Biochemist: What is the target, and where does the binder sit?

Structural biologist: It is a carrier domain-containing protein from Spirochaetota, possibly just one domain of it. A nanobody is modelled against an acidic, partly hydrophobic helix and the neighbouring loop and helical segments. Every structure and outcome here is a model's prediction, untested by experiment.

Biochemist: Here are the sequences, numbered sequentially along each chain, without an antibody scheme.

Target: MANSDDLKKIIVDIVKDSDVTINTINDDTILIGEDGLFFDSIDVLELIVEIEKKYGIKIKDNHIINEKFNTFKSLDEFITENAKK

Starting nanobody: QVQLVESGGGLVQAGGSLRLSCAASGRTFSISIMGWFRQAPGKEREFVAAISWGGGRTYYADSVKGRFTISRDNAKNTVYLQMNSLKPEDTAVYYCAANTDIFYNIGVPGGVQYWGQGTQVTVSS

This is the structural model for those sequences.
């Protein structure tokens, strides 16, 4: 299971910030919210689209974002539990 | 709260163009993103396009890329959807959508916080 590296690459490609790399993202990295990596709702939309494509899941419920997208760890665990294949 | 009012729908021949407008009112300073969905008869409401409130960044569904352009007029709190090269499959009720909370996914109907009432677009062959 390489969810961590593949997911980190998706995040890096969306953020487009030279200070954010696979090596700077860890379990405690805040994704959305105050001090999070994503400041723009378009980035959140892109993140969700790329996750759905990569892992074969559908994120239709608004509360999943509130519950699971806060940190890298919570998102990685959600993907691990719900990914097809 | 936020209220959204669409206008600009109508009947147009294939290959033609329409421009939809969506005026936002209420607590518009809280809006983070606005967008458009559409719903054809017998189909689920589907995402069309979105534009960020602050940065002017846009995102389009694959089916409309290159034909539709979303834009906004900050002074009027209004977003526009310029629809060119219209096809009969673009026939639908078009809904304006807005979110104030970044944790809500405007890309799916279940993530939309505020809806307009819809405007009909009909493209004849």
């Amino acid at each position: 299971m390489a969810n961590s590296d593949d997911l980190k690459k998706i995040i890096v490609d969306i953020v487009k910030d030279s200070d954010v790399t696979i090596n700077t993202i860890n379990d405690d990295t805040i994704l959305i919210g105050e001090d999070g990596l994503f400041f723009d709702s378009i980035d959140v939309l892109e993140l969700i689209v790329e996750i759905e494509k990569k892992y074969g899941i559908k994120i239709k419920d608004n509360h999943i974002i509130n519950e699971k997208f806060n940190t890298f760890k919570s998102l990685d665990e959600f993907i691990t539990e719900n990914a097809k294949k | 709260q936020v209220q959204l009012v669409e206008s600009g729908g109508g009947l147009v021949q294939a290959g033609g163009s329409l421009r939809l407008s969506c005026a936002a009112s209420g607590r518009t300073f809280s809006i983070s993103i606005m967008g458009w969905f559409r719903q054809a008869p017998g189909k689920e409401r589907e995402f069309v396009a979105a534009i960020s409130w602050g940065g002017g960044r846009t995102y389009y569904a694959d089916s409309v890329k290159g034909r539709f352009t979303i834009s906004r007029d900050n002074a009027k709190n209004t977003v526009y959807l310029q629809m060119n090269s219209l096809k009969p499959e673009d026939t639908a009720v078009y809904y304006c959508a807005a979110n104030t909370d970044i944790f809500y996914n405007i890309g799916v109907p279940g993530g939309v916080q505020y809806w307009g009432q819809g405007t009909q677009v009909t493209v004849s062959s």

How do they meet?

Structural biologist: The binder's CDR1 reaches target Ser41 and Ile42, and its framework Phe47 rests on target Leu45. In CDR2, Arg57 pairs with target Asp40 and Asp43, while Tyr59 lies along the helix. CDR3 covers a largely hydrophobic patch including target Ile32, Phe39, Val44 and Ile65.

Biochemist: Each variant modifies the incumbent, the best design so far. How does S32V/T58S/I106Y fare?

Structural biologist: It ranks higher and becomes the incumbent. In CDR1, Val32 only grazes target Ser41, to which Ser32 makes a hydrogen bond. Binder positions 58 and 106 merely brush target Ile42 and Leu45, before and after. These contacts don't explain the gain, and no single change can be credited.

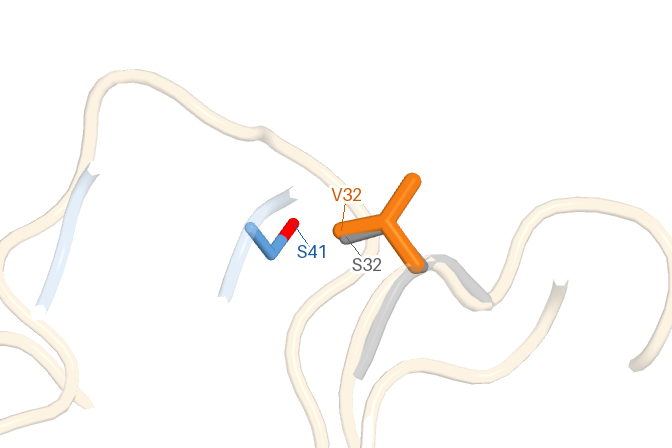
S32V beside target Ser41, with the old side chain gray, the new one orange and target residues blue. Each close-up shows one of several predicted models, with close polar atoms joined by dashes; the text goes by what most predictions agree on, which may be fewer bonds.

Biochemist: What about F103D/G111S, in CDR3?

Structural biologist: That ranks lower, so the incumbent stays. Phe103 nestles against target Ile32, Ile65 and Asn66, whereas Asp103 offers just a backbone hydrogen bond to target Asn62. Ser111 also bonds to that asparagine, which Gly111 only skims. The pose shifts, and contacts with target Ile42 are lost. A small carboxylate probably replaces the ring poorly, though either change could be responsible.

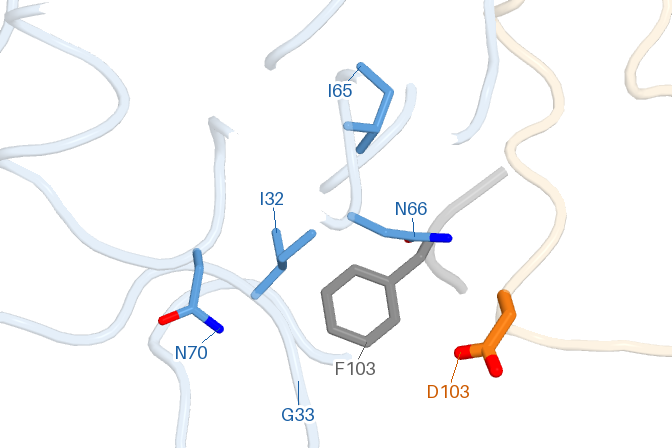
F103D with target Ile32, Ile65 and Asn66.

Biochemist: And F103H/Y104A?

Structural biologist: This pair ranks higher and is carried forward. His103 keeps the phenylalanine's three target partners, and Ala104 still meets target Asn62, as the tyrosine does. Binder Asn105 gains a backbone hydrogen bond to Asn62. A more polar ring may suit this mixed surface, or removing bulk may let the loop settle.

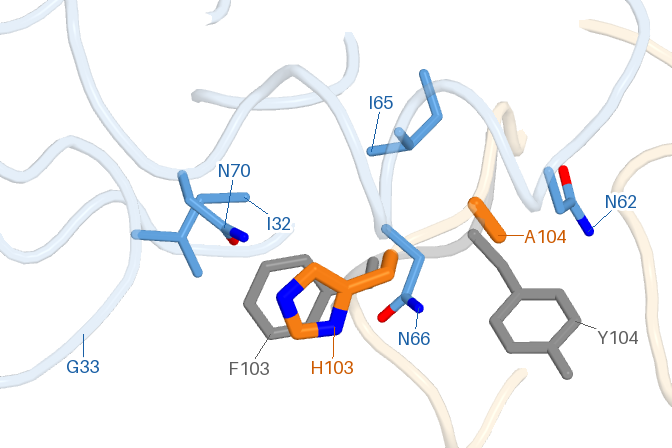
F103H/Y104A near target Ile32, Asn62, Ile65 and Asn66.

Biochemist: What does G55M do in CDR2?

Structural biologist: It ranks higher, giving a new incumbent. Gly55 has no consistent partner, but Met55 lies against target Asp40 and bonds to it through the backbone. Binder Ser52 gains contact with target Ile42, and binder Ile102 with target Phe39. Arg57 loses its Asp40 salt bridge and CDR3 sheds some contacts, so I infer that a better-seated CDR2 outweighs those losses.

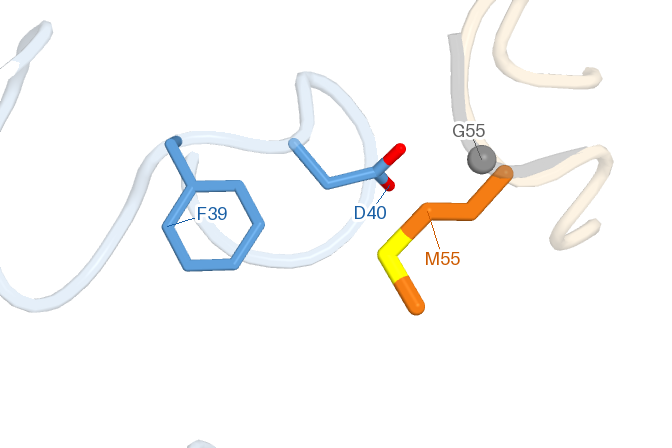
G55M beside target Phe39 and Asp40.

Biochemist: How about V32P/Y59L?

Structural biologist: It ranks far lower. In the incumbent, Val32 now makes a backbone hydrogen bond to target Ser41; proline, which has no amide hydrogen, loses it. Leu59 retains target Leu45 and Glu46 but misses Ile42, which the tyrosine also covers. Either loss could matter.

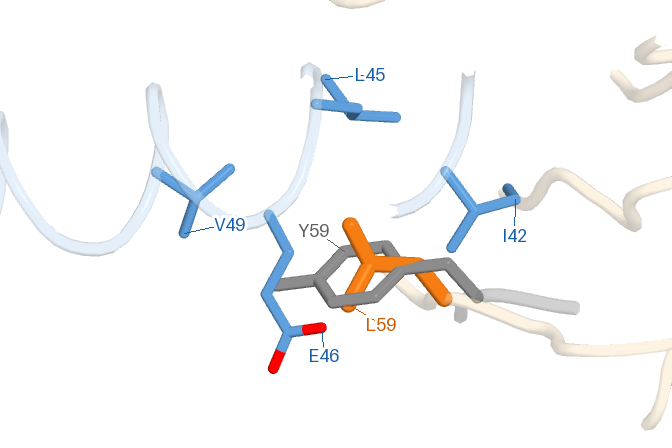
Y59L against target Ile42, Leu45, Glu46 and Val49.

Biochemist: Where does R57F/Y59M/N105D land?

Structural biologist: Far lower, and the model cannot place it reliably. In the incumbent, Arg57 pairs with target Asp43 and Glu46, Tyr59 spans the helix, and Asn105 bonds to the backbone of target Ile59. Removing a positive charge and adding a negative one plausibly suits this acidic site badly, but the three effects are entangled.

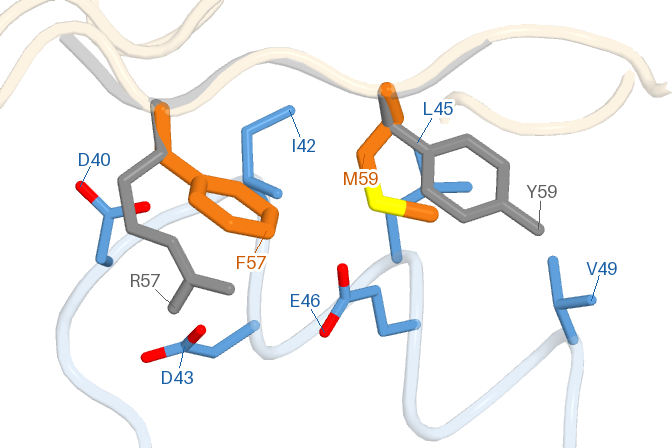
R57F/Y59M laid onto the earlier design's pose, near target Ile42, Asp43, Leu45 and Glu46.

Biochemist: What happens with I33Q/I102N?

Structural biologist: The variant ranks far lower. Gln33 turns the isoleucine's contact with target Ser41 into a hydrogen bond and reaches Ile42. Asn102, however, just brushes Ser41, whereas Ile102 fits among target Ile32, Phe39, Asp40, Ser41 and Val44. Losing that hydrophobic plug is a likely cost, although the glutamine may contribute.

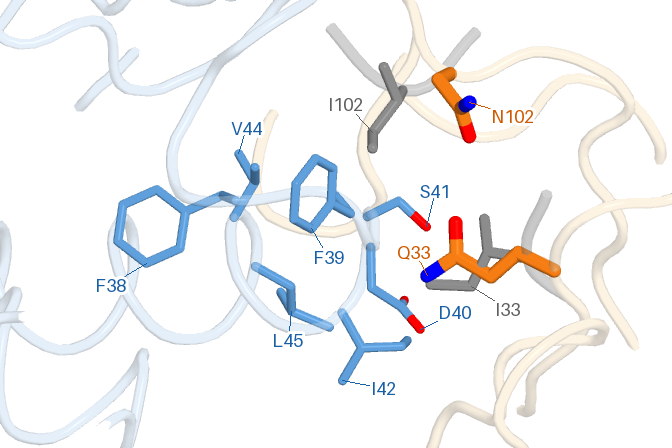
I33Q/I102N with target Phe39, Ser41, Ile42 and Val44.

Biochemist: And F29S, in CDR1?

Structural biologist: It too ranks far lower, with no dependable placement. Phe29 has no lasting contact with the target, so contacts offer no explanation. A phenylalanine here often tucks into the nanobody itself, and it may be holding CDR1 in shape.

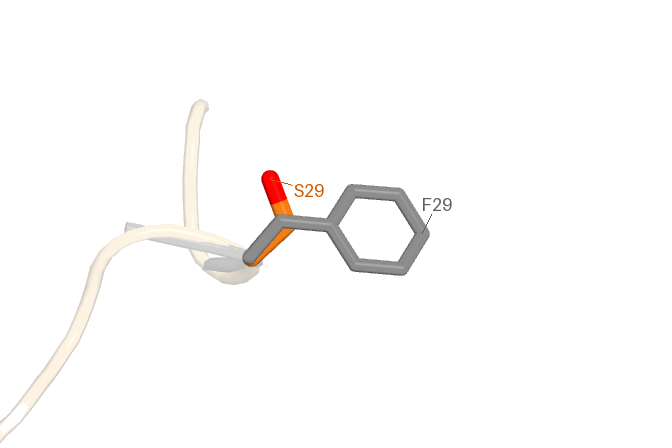
F29S laid onto the earlier design's pose, with no target residue close enough to draw.

Biochemist: What about H103F, restoring the original residue?

Structural biologist: That ranks far lower. Phe103 keeps the histidine's contacts with target Ile32 and Asn66 and adds Ile65, but binder Gly111 loses a backbone hydrogen bond to target Asn62. So histidine itself is favored in this background, perhaps because its compact ring fills the spot without disturbing the rest of CDR3.

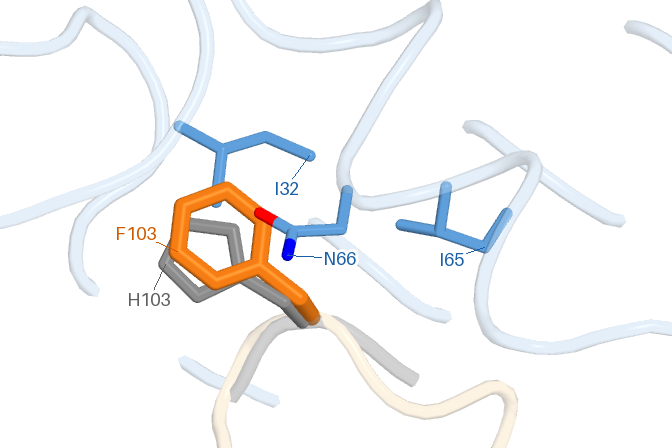
H103F among target Ile32, Ile65 and Asn66.

Biochemist: How does I33E do?

Structural biologist: Far lower than the incumbent. Glu33 keeps the isoleucine's contact with target Ser41 and adds a hydrogen bond. But CDR3's contacts rearrange: Ile102 leaves target Val44, and Asn105 swaps its bond to target Ile59 for one to Ser41. As with glutamine, a polar group here may disturb the packing, and this one also brings negative charge to an acidic surface.

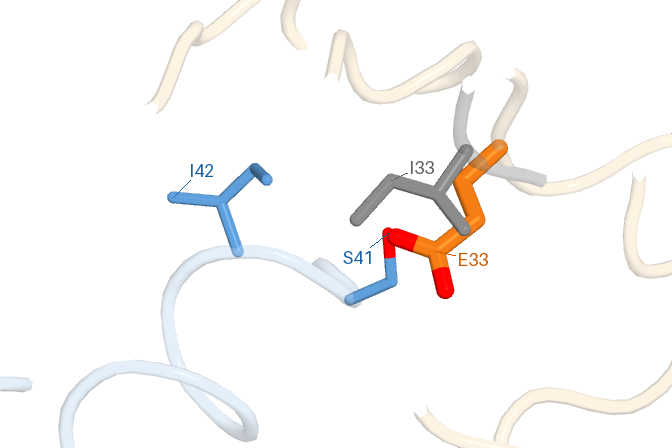
I33E beside target Ser41 and Ile42.

Biochemist: What does R57T give?

Structural biologist: A variant that ranks far lower and has no trustworthy pose. Arg57 leans on target Ile42 while forming salt bridges with Asp43 and Glu46. Threonine is short and neutral, so it presumably cannot replace that combination of reach and charge.

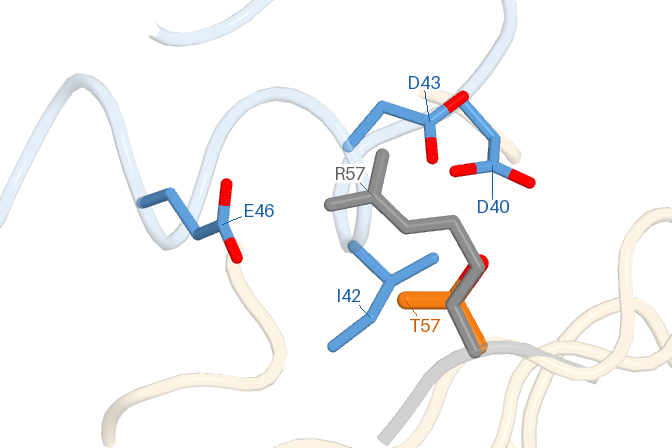
R57T with target Asp40, Ile42, Asp43 and Glu46.

Biochemist: And R57K?

Structural biologist: Lysine ranks higher and joins the incumbent. It preserves the contact with target Ile42 and the salt bridge to Asp43, and now lies against Asp43 too, while the Glu46 bridge goes. One well-fitted charge pair appears sufficient, though the contacts don't fully explain why it beats arginine.

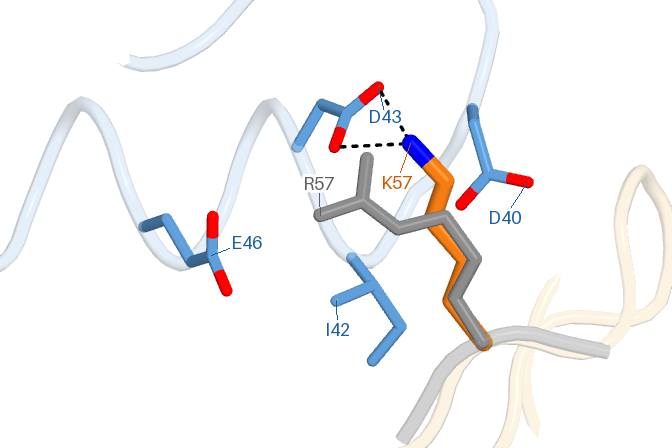
R57K with target Asp40, Ile42, Asp43 and Glu46.

Biochemist: How does M55K compare?

Structural biologist: It ranks lower, and methionine stays. Lys55 retains the interactions with target Asp40, adding a salt bridge to Asp43 and a hydrogen bond to the Phe38 backbone. Meanwhile binder Ile102 loses target Phe39, His103 trades target Ile32 for Ile65, and Gly111 loses its bond to target Asn62. The local gains may come at CDR3's expense, and Lys57 already serves Asp43.

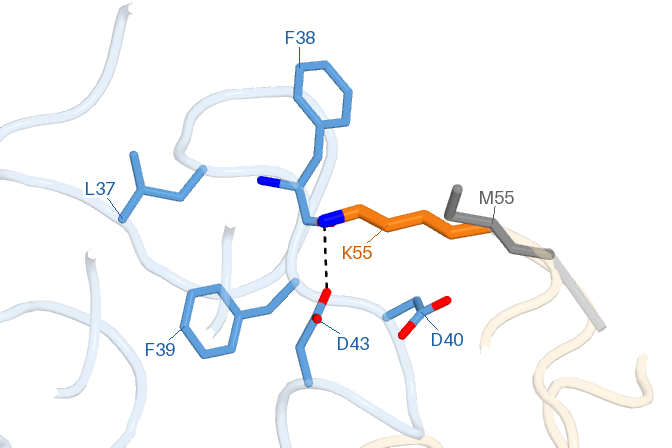
M55K near target Phe38, Asp40 and Asp43.

Biochemist: What about G54H/N105Y?

Structural biologist: The pair ranks lower. His54 reaches target Phe39, whereas the glycine only skims Asp40. Tyr105 keeps the asparagine's links to target Ile48 and Asn62 and spreads over Leu45, Glu52 and Ile59, bonding to Glu52 instead of the Ile59 backbone. Binder Ile102 loses target Asp40 and Ser41, so the added bulk may unseat it, though I can't say which change is responsible.

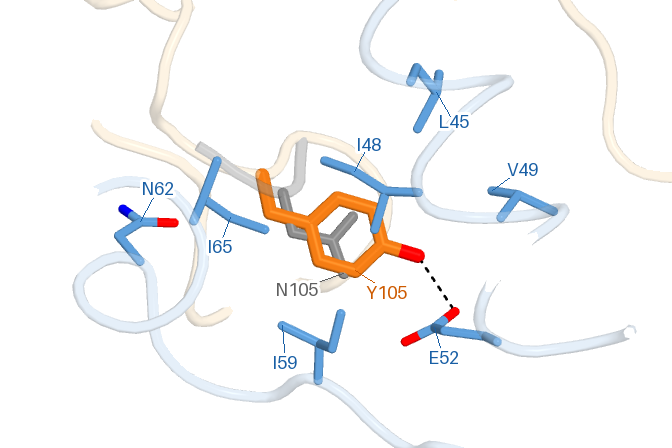
N105Y among target Leu45, Ile48, Glu52, Ile59 and Asn62.

Biochemist: And A50W/M55R/K57M, all in CDR2?

Structural biologist: Together they rank far lower. Ala50 only brushes target Ile42, while Trp50 presses on Leu45, and binder Phe47 loses that contact. Arg55 keeps methionine's hold on target Asp40 and takes over the Asp43 salt bridge, leaving Met57 with just Ile42. Crowding by tryptophan or moving the charge could each be the cause.

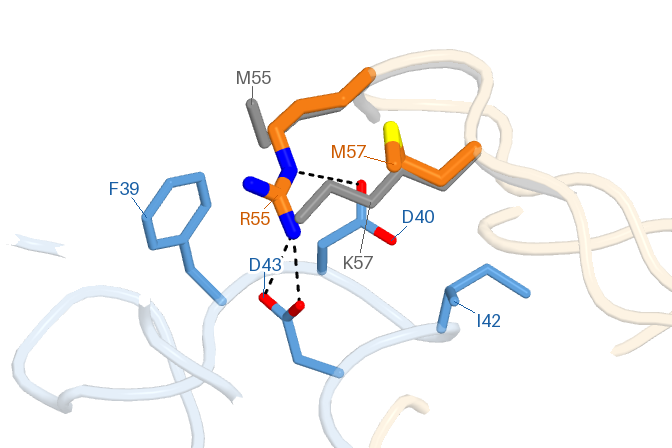
M55R/K57M beside target Asp40, Ile42 and Asp43.

Biochemist: How does S52L/Y59N fare?

Structural biologist: It ranks far lower, and its placement is uncertain. In the incumbent, Ser52 bonds to target Asp40 and sits against Ile42, while Tyr59 covers target Ile42, Leu45 and Glu46. Leucine's side chain cannot make that bond, and asparagine lacks the ring's broad face, so both are plausible culprits.

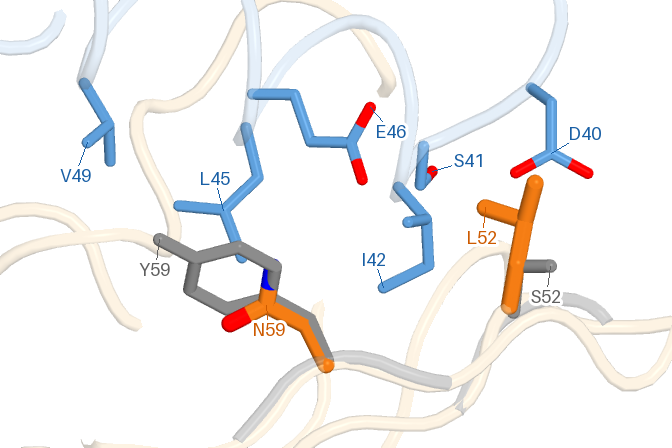
S52L/Y59N laid onto the earlier design's pose, near target Asp40, Ile42, Leu45 and Glu46.

Biochemist: What does K57Y do?

Structural biologist: It ranks far lower, again without a reliable pose. Tyrosine has length but cannot replace lysine's salt bridge to target Asp43. Together with the threonine result, this suggests that the position needs positive charge.

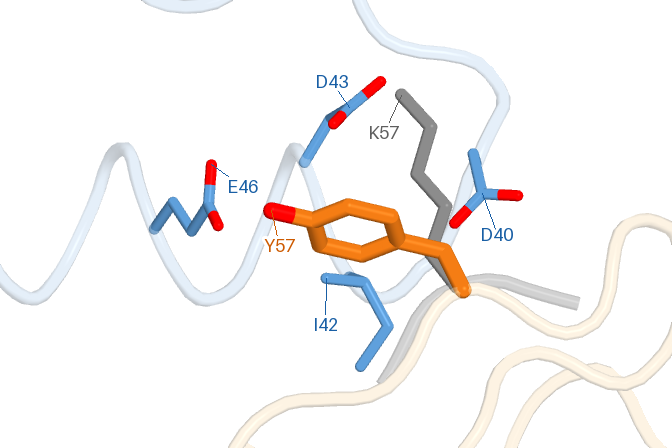
K57Y laid onto the earlier design's pose, near target Ile42, Asp43 and Glu46.

Biochemist: Which design comes out best overall?

Structural biologist: The one carrying S32V/G55M/R57K/T58S/F103H/Y104A/I106Y. It ranks far higher than the start, and its interface is predicted with confidence.

Final nanobody: QVQLVESGGGLVQAGGSLRLSCAASGRTFSIVIMGWFRQAPGKEREFVAAISWGMGKSYYADSVKGRFTISRDNAKNTVYLQMNSLKPEDTAVYYCAANTDIHANYGVPGGVQYWGQGTQVTVSS

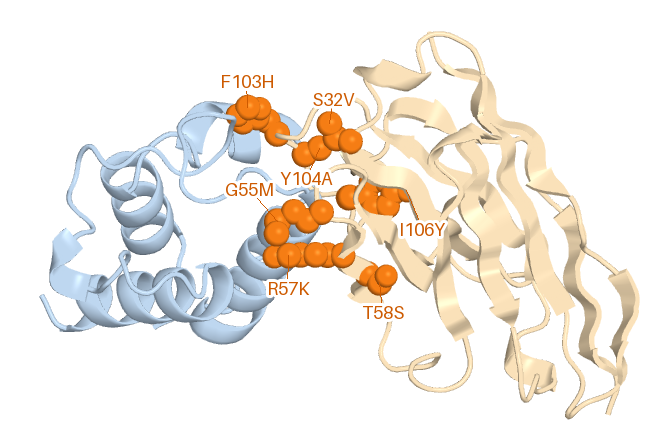
The whole final complex, target pale blue and binder pale orange, with side chains that differ from the start as orange spheres.

Biochemist: So what does this target want from a binder?

Structural biologist: In CDR2, the predictions favor a long positive side chain at 57, preferably lysine, facing target Asp43, and methionine at 55 against target Asp40. In CDR3, they favor histidine at 103, beside target Ile32 and Asn66. In CDR1, isoleucine suits position 33 at target Ser41, and Phe29 is worth keeping despite lying outside the interface.

Evidence from combined changes is less direct, but supports hydrophobic Ile102 against target Ile32, Phe39 and Val44, aromatic Tyr59 across the helix, and the small hydrogen-bonding residues Ser52 and Asn105.

The predictions disfavor a neutral residue at 57, a positive one at 55, and new acidic groups at the interface. They also warn against collecting extra local contacts when those loosen CDR3's hold on the target.